Designing a minibinder against a possible ring-cleaving dioxygenase

The chemical problem at this site is that aromatic rings, exposed backbone and charges of both signs share one surface of strands and loops. A binder has to cover the nonpolar parts while compensating the polar groups for the water it displaces. The target is annotated as a possible ring-cleaving dioxygenase, and the binder is a helical protein of 88 residues.

Target sequence: MTQFGHDSQGRIIVHRLGHVAIRVQDMNRAKNFYQGLGLSLVWDATDWAYLRLANSNNGIALLSPEYKDAGPHFAFHFSTKEEIELIRLQFIDKGYEVGAIHDHRDGTSSFYLQDPESNWLEILYEPTEGIHSKLNPKLIQ

Starting binder: MKTPDEIQKEISKEVDKMLDEFIEKKKNDPDYEKADFDNLLDELADYIKGTIEEYEEKGELSPHSAKSTKNNLLVQLRHQGMRDQAYL

Structure prediction before any mutation:
Amino acid sequence: MTQFGHDSQGRIIVHRLGHVAIRVQDMNRAKNFYQGLGLSLVWDATDWAYLRLANSNNGIALLSPEYKDAGPHFAFHFSTKEEIELIRLQFIDKGYEVGAIHDHRDGTSSFYLQDPESNWLEILYEPTEGIHSKLNPKLIQ
Amino acid sequence: MKTPDEIQKEISKEVDKMLDEFIEKKKNDPDYEKADFDNLLDELADYIKGTIEEYEEKGELSPHSAKSTKNNLLVQLRHQGMRDQAYL
Repeated sequence: MTQFGHDSQGRIIVHRLGHVAIRVQDMNRAKNFYQGLGLSLVWDATDWAYLRLANSNNGIALLSPEYKDAGPHFAFHFSTKEEIELIRLQFIDKGYEVGAIHDHRDGTSSFYLQDPESNWLEILYEPTEGIHSKLNPKLIQ
Repeated sequence: MKTPDEIQKEISKEVDKMLDEFIEKKKNDPDYEKADFDNLLDELADYIKGTIEEYEEKGELSPHSAKSTKNNLLVQLRHQGMRDQAYL
């Protein structure tokens, strides 16, 4: 059976940088700035917020100072769960120590790893409806 | 002998179970407070640290693998907790 989610040479190929997470000191100031750039606030809580670009499911997570261990990360998004499962095994085969796949309540699944420069990356499966709202009634009214 | 990946997956499954049980128990509880969830996350972090320490003390994880596995599990816990509080 041919593996899915890679090219004929077995390389891991990413197609979409789907979100970035950044740390902010003043949540209201940051939200106002990004909304001024045309992003839509689709999740707003004390600890973090998520803003989406106007014409895509791409977005920016804003992390409050209360999440001191939750630093910046970049996420590559994929359209099937099987892709991230295969990619995880490929990272392991290449000698990376990677996180376990977690199934999230919003319908996404993901794992984390560090690149060779110790930056955190997330490999994420995103359902067609996107990240923010499928099963969460507390999103912004 | 379990690999570091197998150890990580076992710990991750137990963490997920405890998160799921808490969410199901508390999601419609009028007495729920955010501090209750924050305390759960601290307890889960301690569980991760203690379990990895046991594996390292038994020689079943090298010091390098113990540090790496612990860091991956803690980062995952923190981000999962961030997402899961939305359901409480």

All structures here are models, and the binding effects estimated from them have not been tested experimentally. Each candidate is made from, and compared with, the best design so far, called the parent.

1. Computed against the parent, D84A is strongly negative for binding. Asp84, on binder helix 3, lies against target Arg105 and forms a salt bridge with it. Alanine removes both the charge and some contact surface, and either could matter, but the candidate has no reliably modeled pose to tell them apart. Asp84 stays.

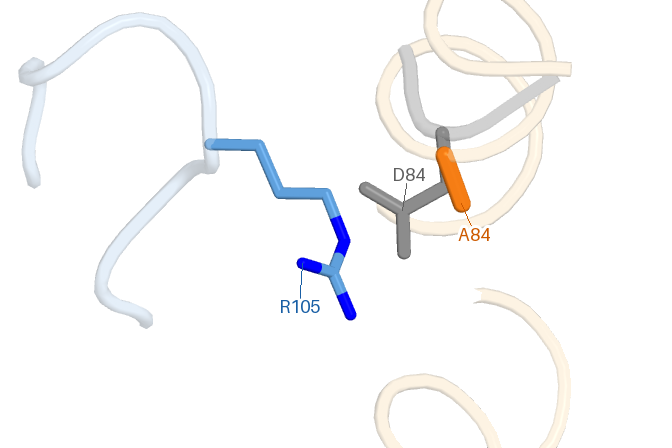
D84A laid onto the parent's pose, with the old side chain in gray, the new one in orange and target Arg105 in blue. The close-ups each come from a single predicted structure, whose polar contacts are dashed; the discussion ignores those that don't recur across predictions.

2. Relative to the parent, M82A is predicted to favor complex formation strongly. On binder helix 3, alanine touches target Trp48 and Tyr67 just as methionine does. Elsewhere, binder His79 gains a hydrogen bond to target Tyr67, binder Ser65 gains one to target Glu97, and binder Arg78 reaches target Ala70. The smaller side chain probably lets the helix settle more snugly. This becomes the parent.

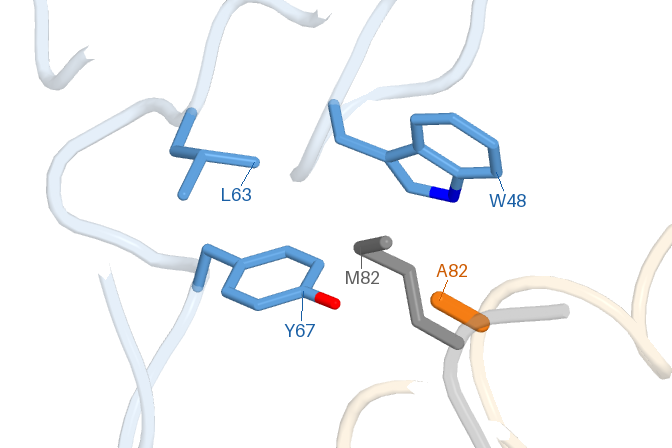
M82A with target Trp48, Leu63 and Tyr67.

3. The predicted effect of Y87F on binding is highly detrimental. Tyr87, at the end of binder helix 3, hydrogen-bonds to the backbone of target Arg105 and Asp106. Phenylalanine rests against target Arg105 and Leu135 but lacks the hydroxyl for those bonds, which may explain the cost in this parent. Binder Ser68 and Asn72 also lose contacts with target Glu97. The parent is unchanged.

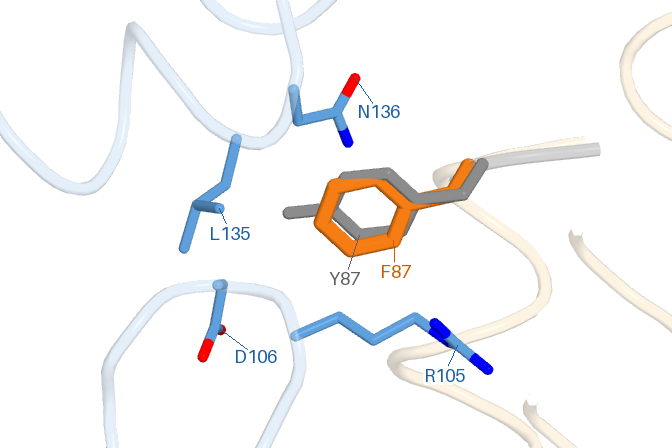
Y87F, with the old binder laid onto the new pose, beside target Arg105, Asp106, Leu135 and Asn136.

4. Q8E, applied to this binder, is expected to yield tighter binding. Gln8 on binder helix 1 hydrogen-bonds to the backbone of target Val98. Glutamate still covers target Gly99 and Ala100, but bonds instead to the target's Ala100 backbone and His102, suggesting that a good acceptor suits this spot. Binder Lys9 also loses its close approach to the like-charged target Arg88, although binder Asp16 and Ser65 give up hydrogen bonds. Q8E is carried forward.

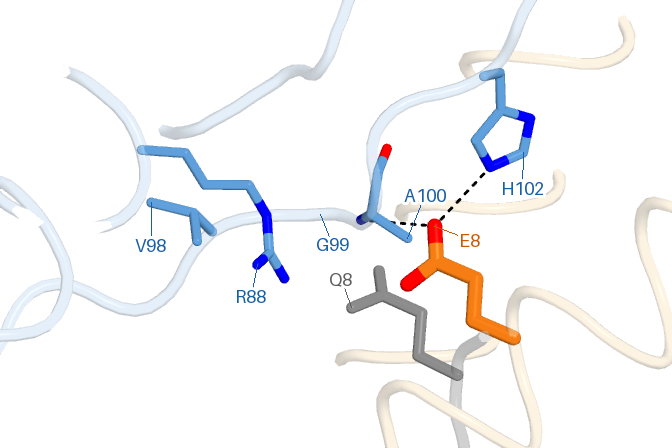
Q8E with target Arg88, Val98, Gly99, Ala100 and His102.

5. Carrying H79S, the binder is predicted to bind far worse than the parent. His79 on binder helix 3 nestles among target Tyr67, Ala70, Gly71, His73 and Tyr112, hydrogen-bonding to Tyr67 and His73. Serine is polar too, but presumably too short to fill that space or reach those partners, and no convincing complex emerges. His79 is retained.

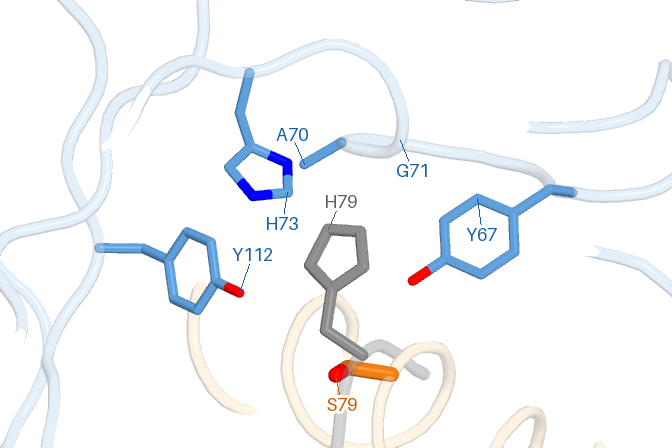
H79S with target Tyr67, Ala70, Gly71, His73 and Tyr112.

6. Computed against the parent, Q85L is negative for binding. Gln85 on binder helix 3 leans on target Trp43 and hydrogen-bonds to target Asp47. Leucine preserves only the tryptophan contact, and a backbone hydrogen bond that this parent makes from Ala82 to target Trp48 also disappears. The amide seems to offer something that hydrocarbon cannot replace, and Gln85 stays.

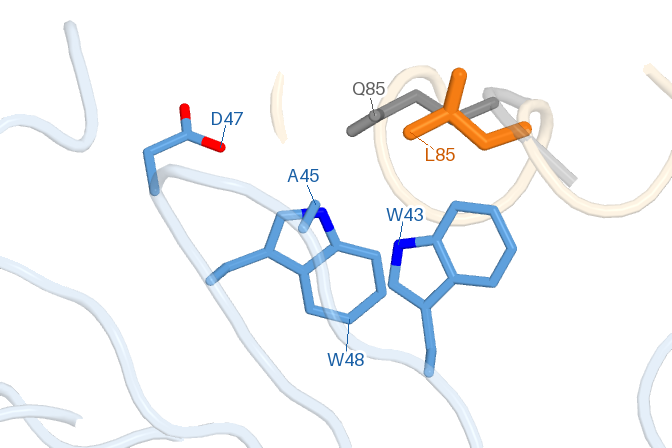
Q85L with target Trp43, Ala45, Asp47 and Trp48.

7. Relative to the parent, K34E seems in the model to disfavor complex formation sharply. Lys34 on binder helix 2 forms a salt bridge with target Asp47. Glutamate hydrogen-bonds to target Thr46 instead, probably a poor exchange when it also brings negative charge toward an acidic loop. The backbone bond from binder Ala82 to target Trp48 is lost as well. The candidate is dropped.

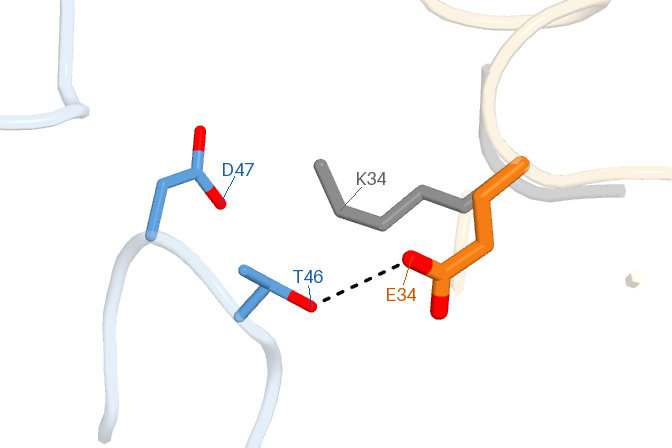
K34E with target Thr46 and Asp47.

8. The computed effect of D5K on binding is severely detrimental. Asp5, early in binder helix 1, pairs with target Arg88. Lysine would turn that attraction into repulsion, a plausible cause, though this candidate cannot be placed on the target with any certainty. The parent keeps Asp5.

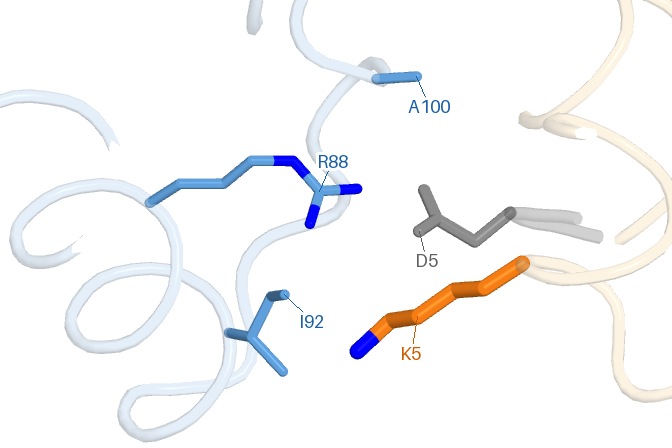
D5K with target Arg88, Ile92 and Ala100.

9. A82M, applied to the parent, is predicted to yield a looser binder. The restored methionine still touches target Trp48 and Tyr67, but the backbone hydrogen bond to Trp48 is absent. Since methionine makes that bond in the starting design, side-chain size is the more consistent explanation for the two results at this position. Ala82 remains.

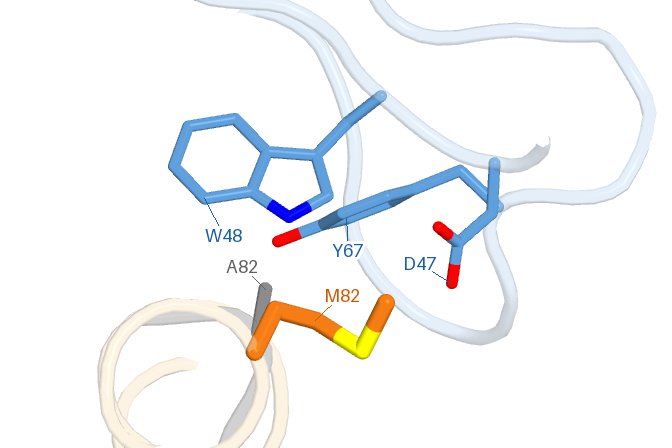
A82M with target Asp47, Trp48 and Tyr67.

10. Carrying I23K, the binder is expected to bind much more weakly than the parent. Ile23 on binder helix 1 sits against target Arg105, whose side chain offers a hydrocarbon stretch as well as a charged tip. Lysine would bring a like charge alongside it, although there is no trustworthy pose to confirm this. The substitution is discarded.

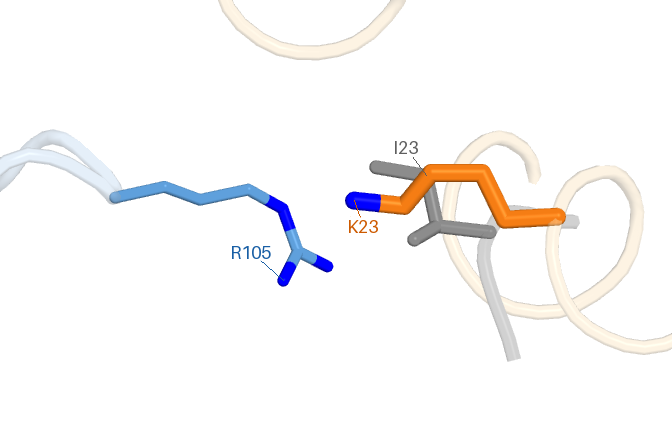
I23K with target Arg105.

11. Computed against the parent, I23G is strongly negative for binding. Glycine gives up the contact with target Arg105 and finds no lasting replacement, while binder Tyr87 gains a contact with target Asp106. Because no charge is introduced, this suggests that the nonpolar bulk of isoleucine is itself useful. Glycine may also destabilize the helix. Ile23 stays.

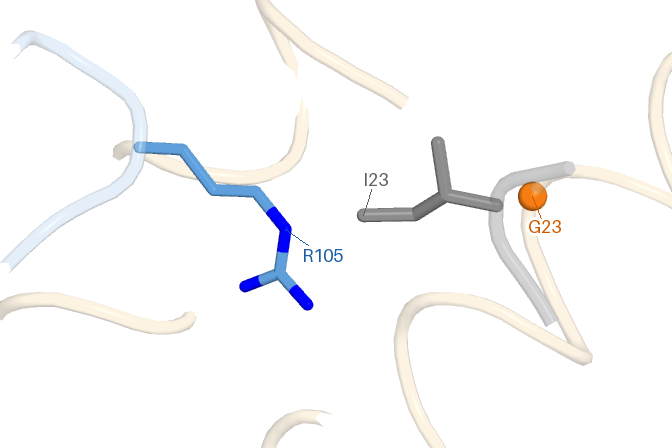
I23G with target Arg105.

12. Relative to the parent, E8V/Y87D is predicted to disfavor complex formation heavily. Binder Val8 still covers target Gly99 and Ala100 but cannot make glutamate's hydrogen bonds. Binder Asp87 adds a salt bridge to target Arg105, at the price of an aromatic ring. Binder Lys9 again approaches target Arg88, and binder Asp42 loses its salt bridge to target Lys68. The cost cannot be assigned to either substitution, and neither is kept.

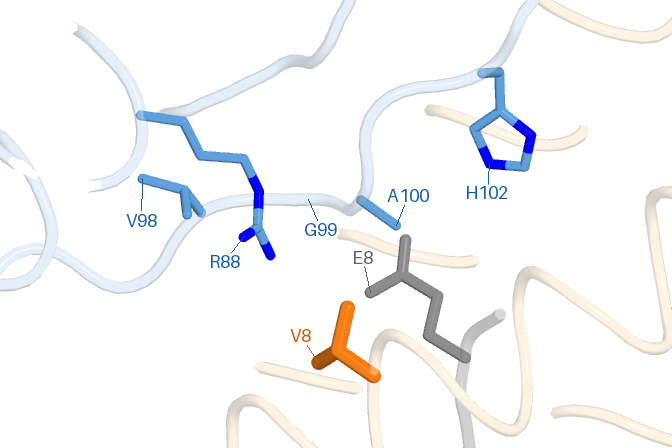
E8V with target Arg88, Val98, Gly99, Ala100 and His102.

13. The modeled effect of N71M on binding is very unfavorable. At this position on binder helix 3, both asparagine and methionine touch target Trp120. Binder Val75 gains a contact with target Ala70, while binder Arg78 loses its packing against target Asp69. These small shifts do not explain so large a drop. Asn71 is retained.

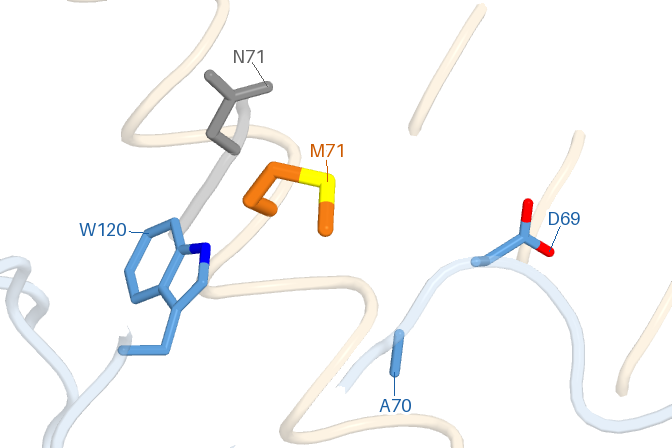
N71M with target Asp69, Ala70 and Trp120.

14. R78V, applied to the parent, is expected to yield a far looser binder. Arg78 on binder helix 3 stretches along the target loop from Lys68 to Ala70 and forms a salt bridge with Asp69, while its backbone bonds to target Tyr67. Valine has neither the reach nor the charge, and its branching suits helices poorly. Any of these may contribute, as the binding mode is unresolved. Arg78 stays.

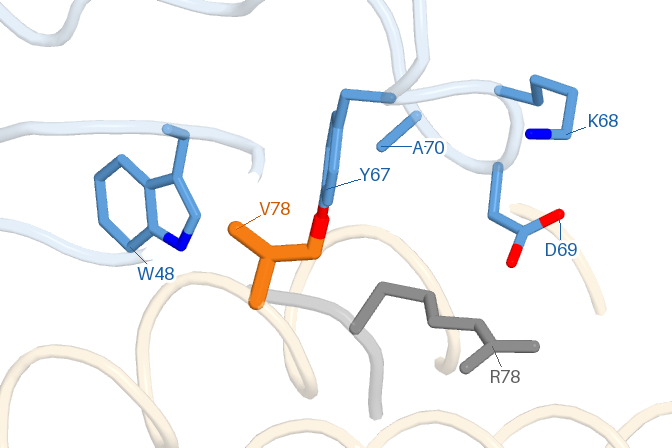
R78V with target Trp48, Tyr67, Lys68, Asp69 and Ala70.

15. Carrying R83F/Y87R, the binder is predicted to bind far worse than the parent. Arg83 on binder helix 3 touches target Trp48, hydrogen-bonds to target His104 and Thr108, and pairs with target Asp106. Phenylalanine trades that network for packing against target Trp43, Asp106 and Leu135, while binder Arg87 makes no persistent contact. The whole binder shifts, separating its Ile23 from target Arg105 and its Val75 from target Trp120. Either substitution could be responsible, and both are dropped.

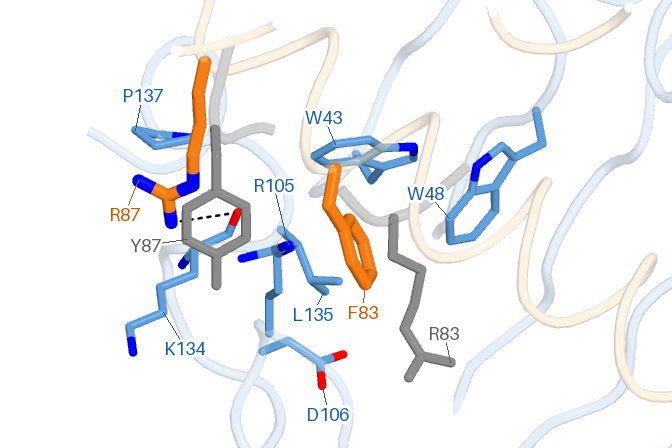
R83F/Y87R with target Trp43, Trp48, Arg105, Asp106, Lys134, Leu135 and Pro137.

16. Computed against the parent, N72F/Y87F is positive for binding. Asn72 on binder helix 3 touches only target Gly99, whereas phenylalanine spreads across target Glu97, Val98, Gly99, Tyr112 and Trp120. Binder Phe87 keeps the contact with target Arg105 and adds target Asp106 and Lys134, though binder Asp84 loses its salt bridge. It is tempting to credit Phe72, given candidate 3, but Tyr87 in this parent already lacks its earlier hydrogen bonds, so Y87F may behave differently here. The gain belongs to the pair, and both are carried forward.

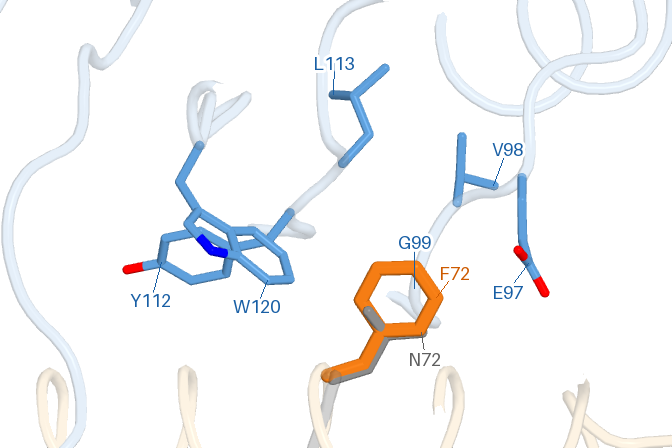
N72F with target Glu97, Val98, Gly99, Tyr112, Leu113 and Trp120.

17. Relative to the parent, R78F/D84E is predicted to disfavor complex formation strongly. Binder Phe78 touches only target Tyr67, giving up arginine's hold on the adjoining residues and its salt bridge to target Asp69. Binder His79 also loses contact with target Tyr67 and Gly71. Binder Glu84 restores a salt bridge to target Arg105, apparently too little to compensate, though the substitutions are not tested separately. The parent stands.

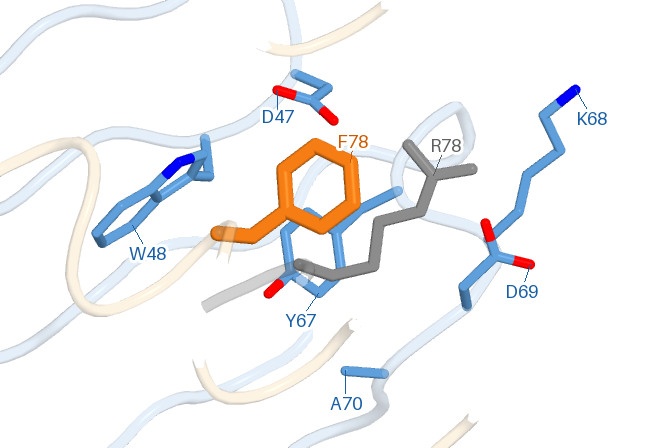
R78F with target Asp47, Trp48, Tyr67, Lys68, Asp69 and Ala70.

18. The expected effect of E8R/K34Q on binding is highly detrimental. Binder Arg8 bonds to the backbone of target Val98, but loses glutamate's contacts and brings positive charge near target Arg88. Binder Gln34 touches target Trp43 in place of the salt bridge to target Asp47. Both changes look electrostatically unfavorable, although their shares of the loss are unknown. Neither is kept.

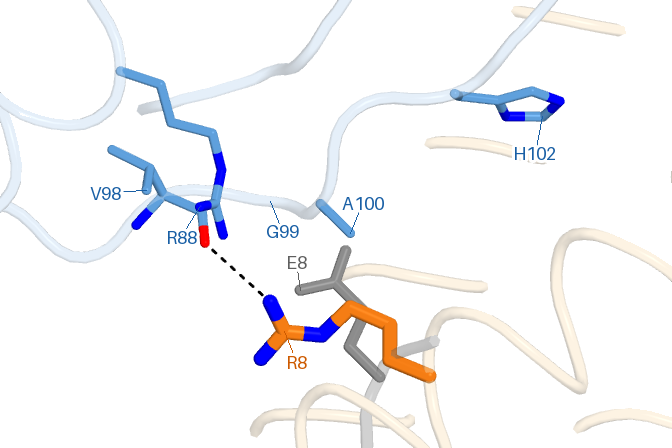
E8R with target Arg88, Val98, Gly99, Ala100 and His102.

The best design overall is candidate 16, which carries Q8E/N72F/M82A/Y87F. It is predicted to bind far better than the starting binder, and its interface is modeled with confidence.

Final binder: MKTPDEIEKEISKEVDKMLDEFIEKKKNDPDYEKADFDNLLDELADYIKGTIEEYEEKGELSPHSAKSTKNFLLVQLRHQGARDQAFL

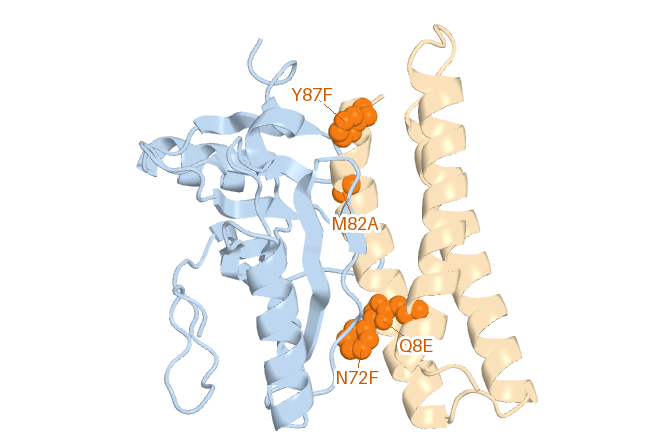
The final complex, with the target in pale blue, the binder in pale orange and the side chains that differ from the start as orange spheres.

For this target, the predictions favor a binder whose helix 3 carries most of the interface, with side chains matched to the room available. That means a small Ala82 against target Trp48 and Tyr67, and a hydrogen-bonding ring, His79, between target Tyr67 and His73. They also favor the aromatic pair Phe72 and Phe87, the first reaching target Tyr112 and Trp120 and the second lying against target Arg105. Binder Asn71 and Gln85 are preferred to the hydrophobic replacements tried. The polar network of binder Arg83 looks worth preserving too, though that evidence comes from a double substitution.

Around this core, the predictions favor complementary charges: binder Asp5 opposite target Arg88, binder Lys34 opposite target Asp47, and binder Arg78 along target Asp69. Binder position 8 does best with glutamate, accepting hydrogen bonds from the target's Ala100 backbone and His102. Target Arg105 is best flanked by the binder's nonpolar Ile23 and acidic Asp84, even though the latter's salt bridge does not persist.

The models argue against reversing those charges, shrinking binder positions 23, 78, 79 or 84, and putting methionine back at 82. Judge a new contact by what is lost along with it, since candidates here gain salt bridges and are still predicted to bind far worse.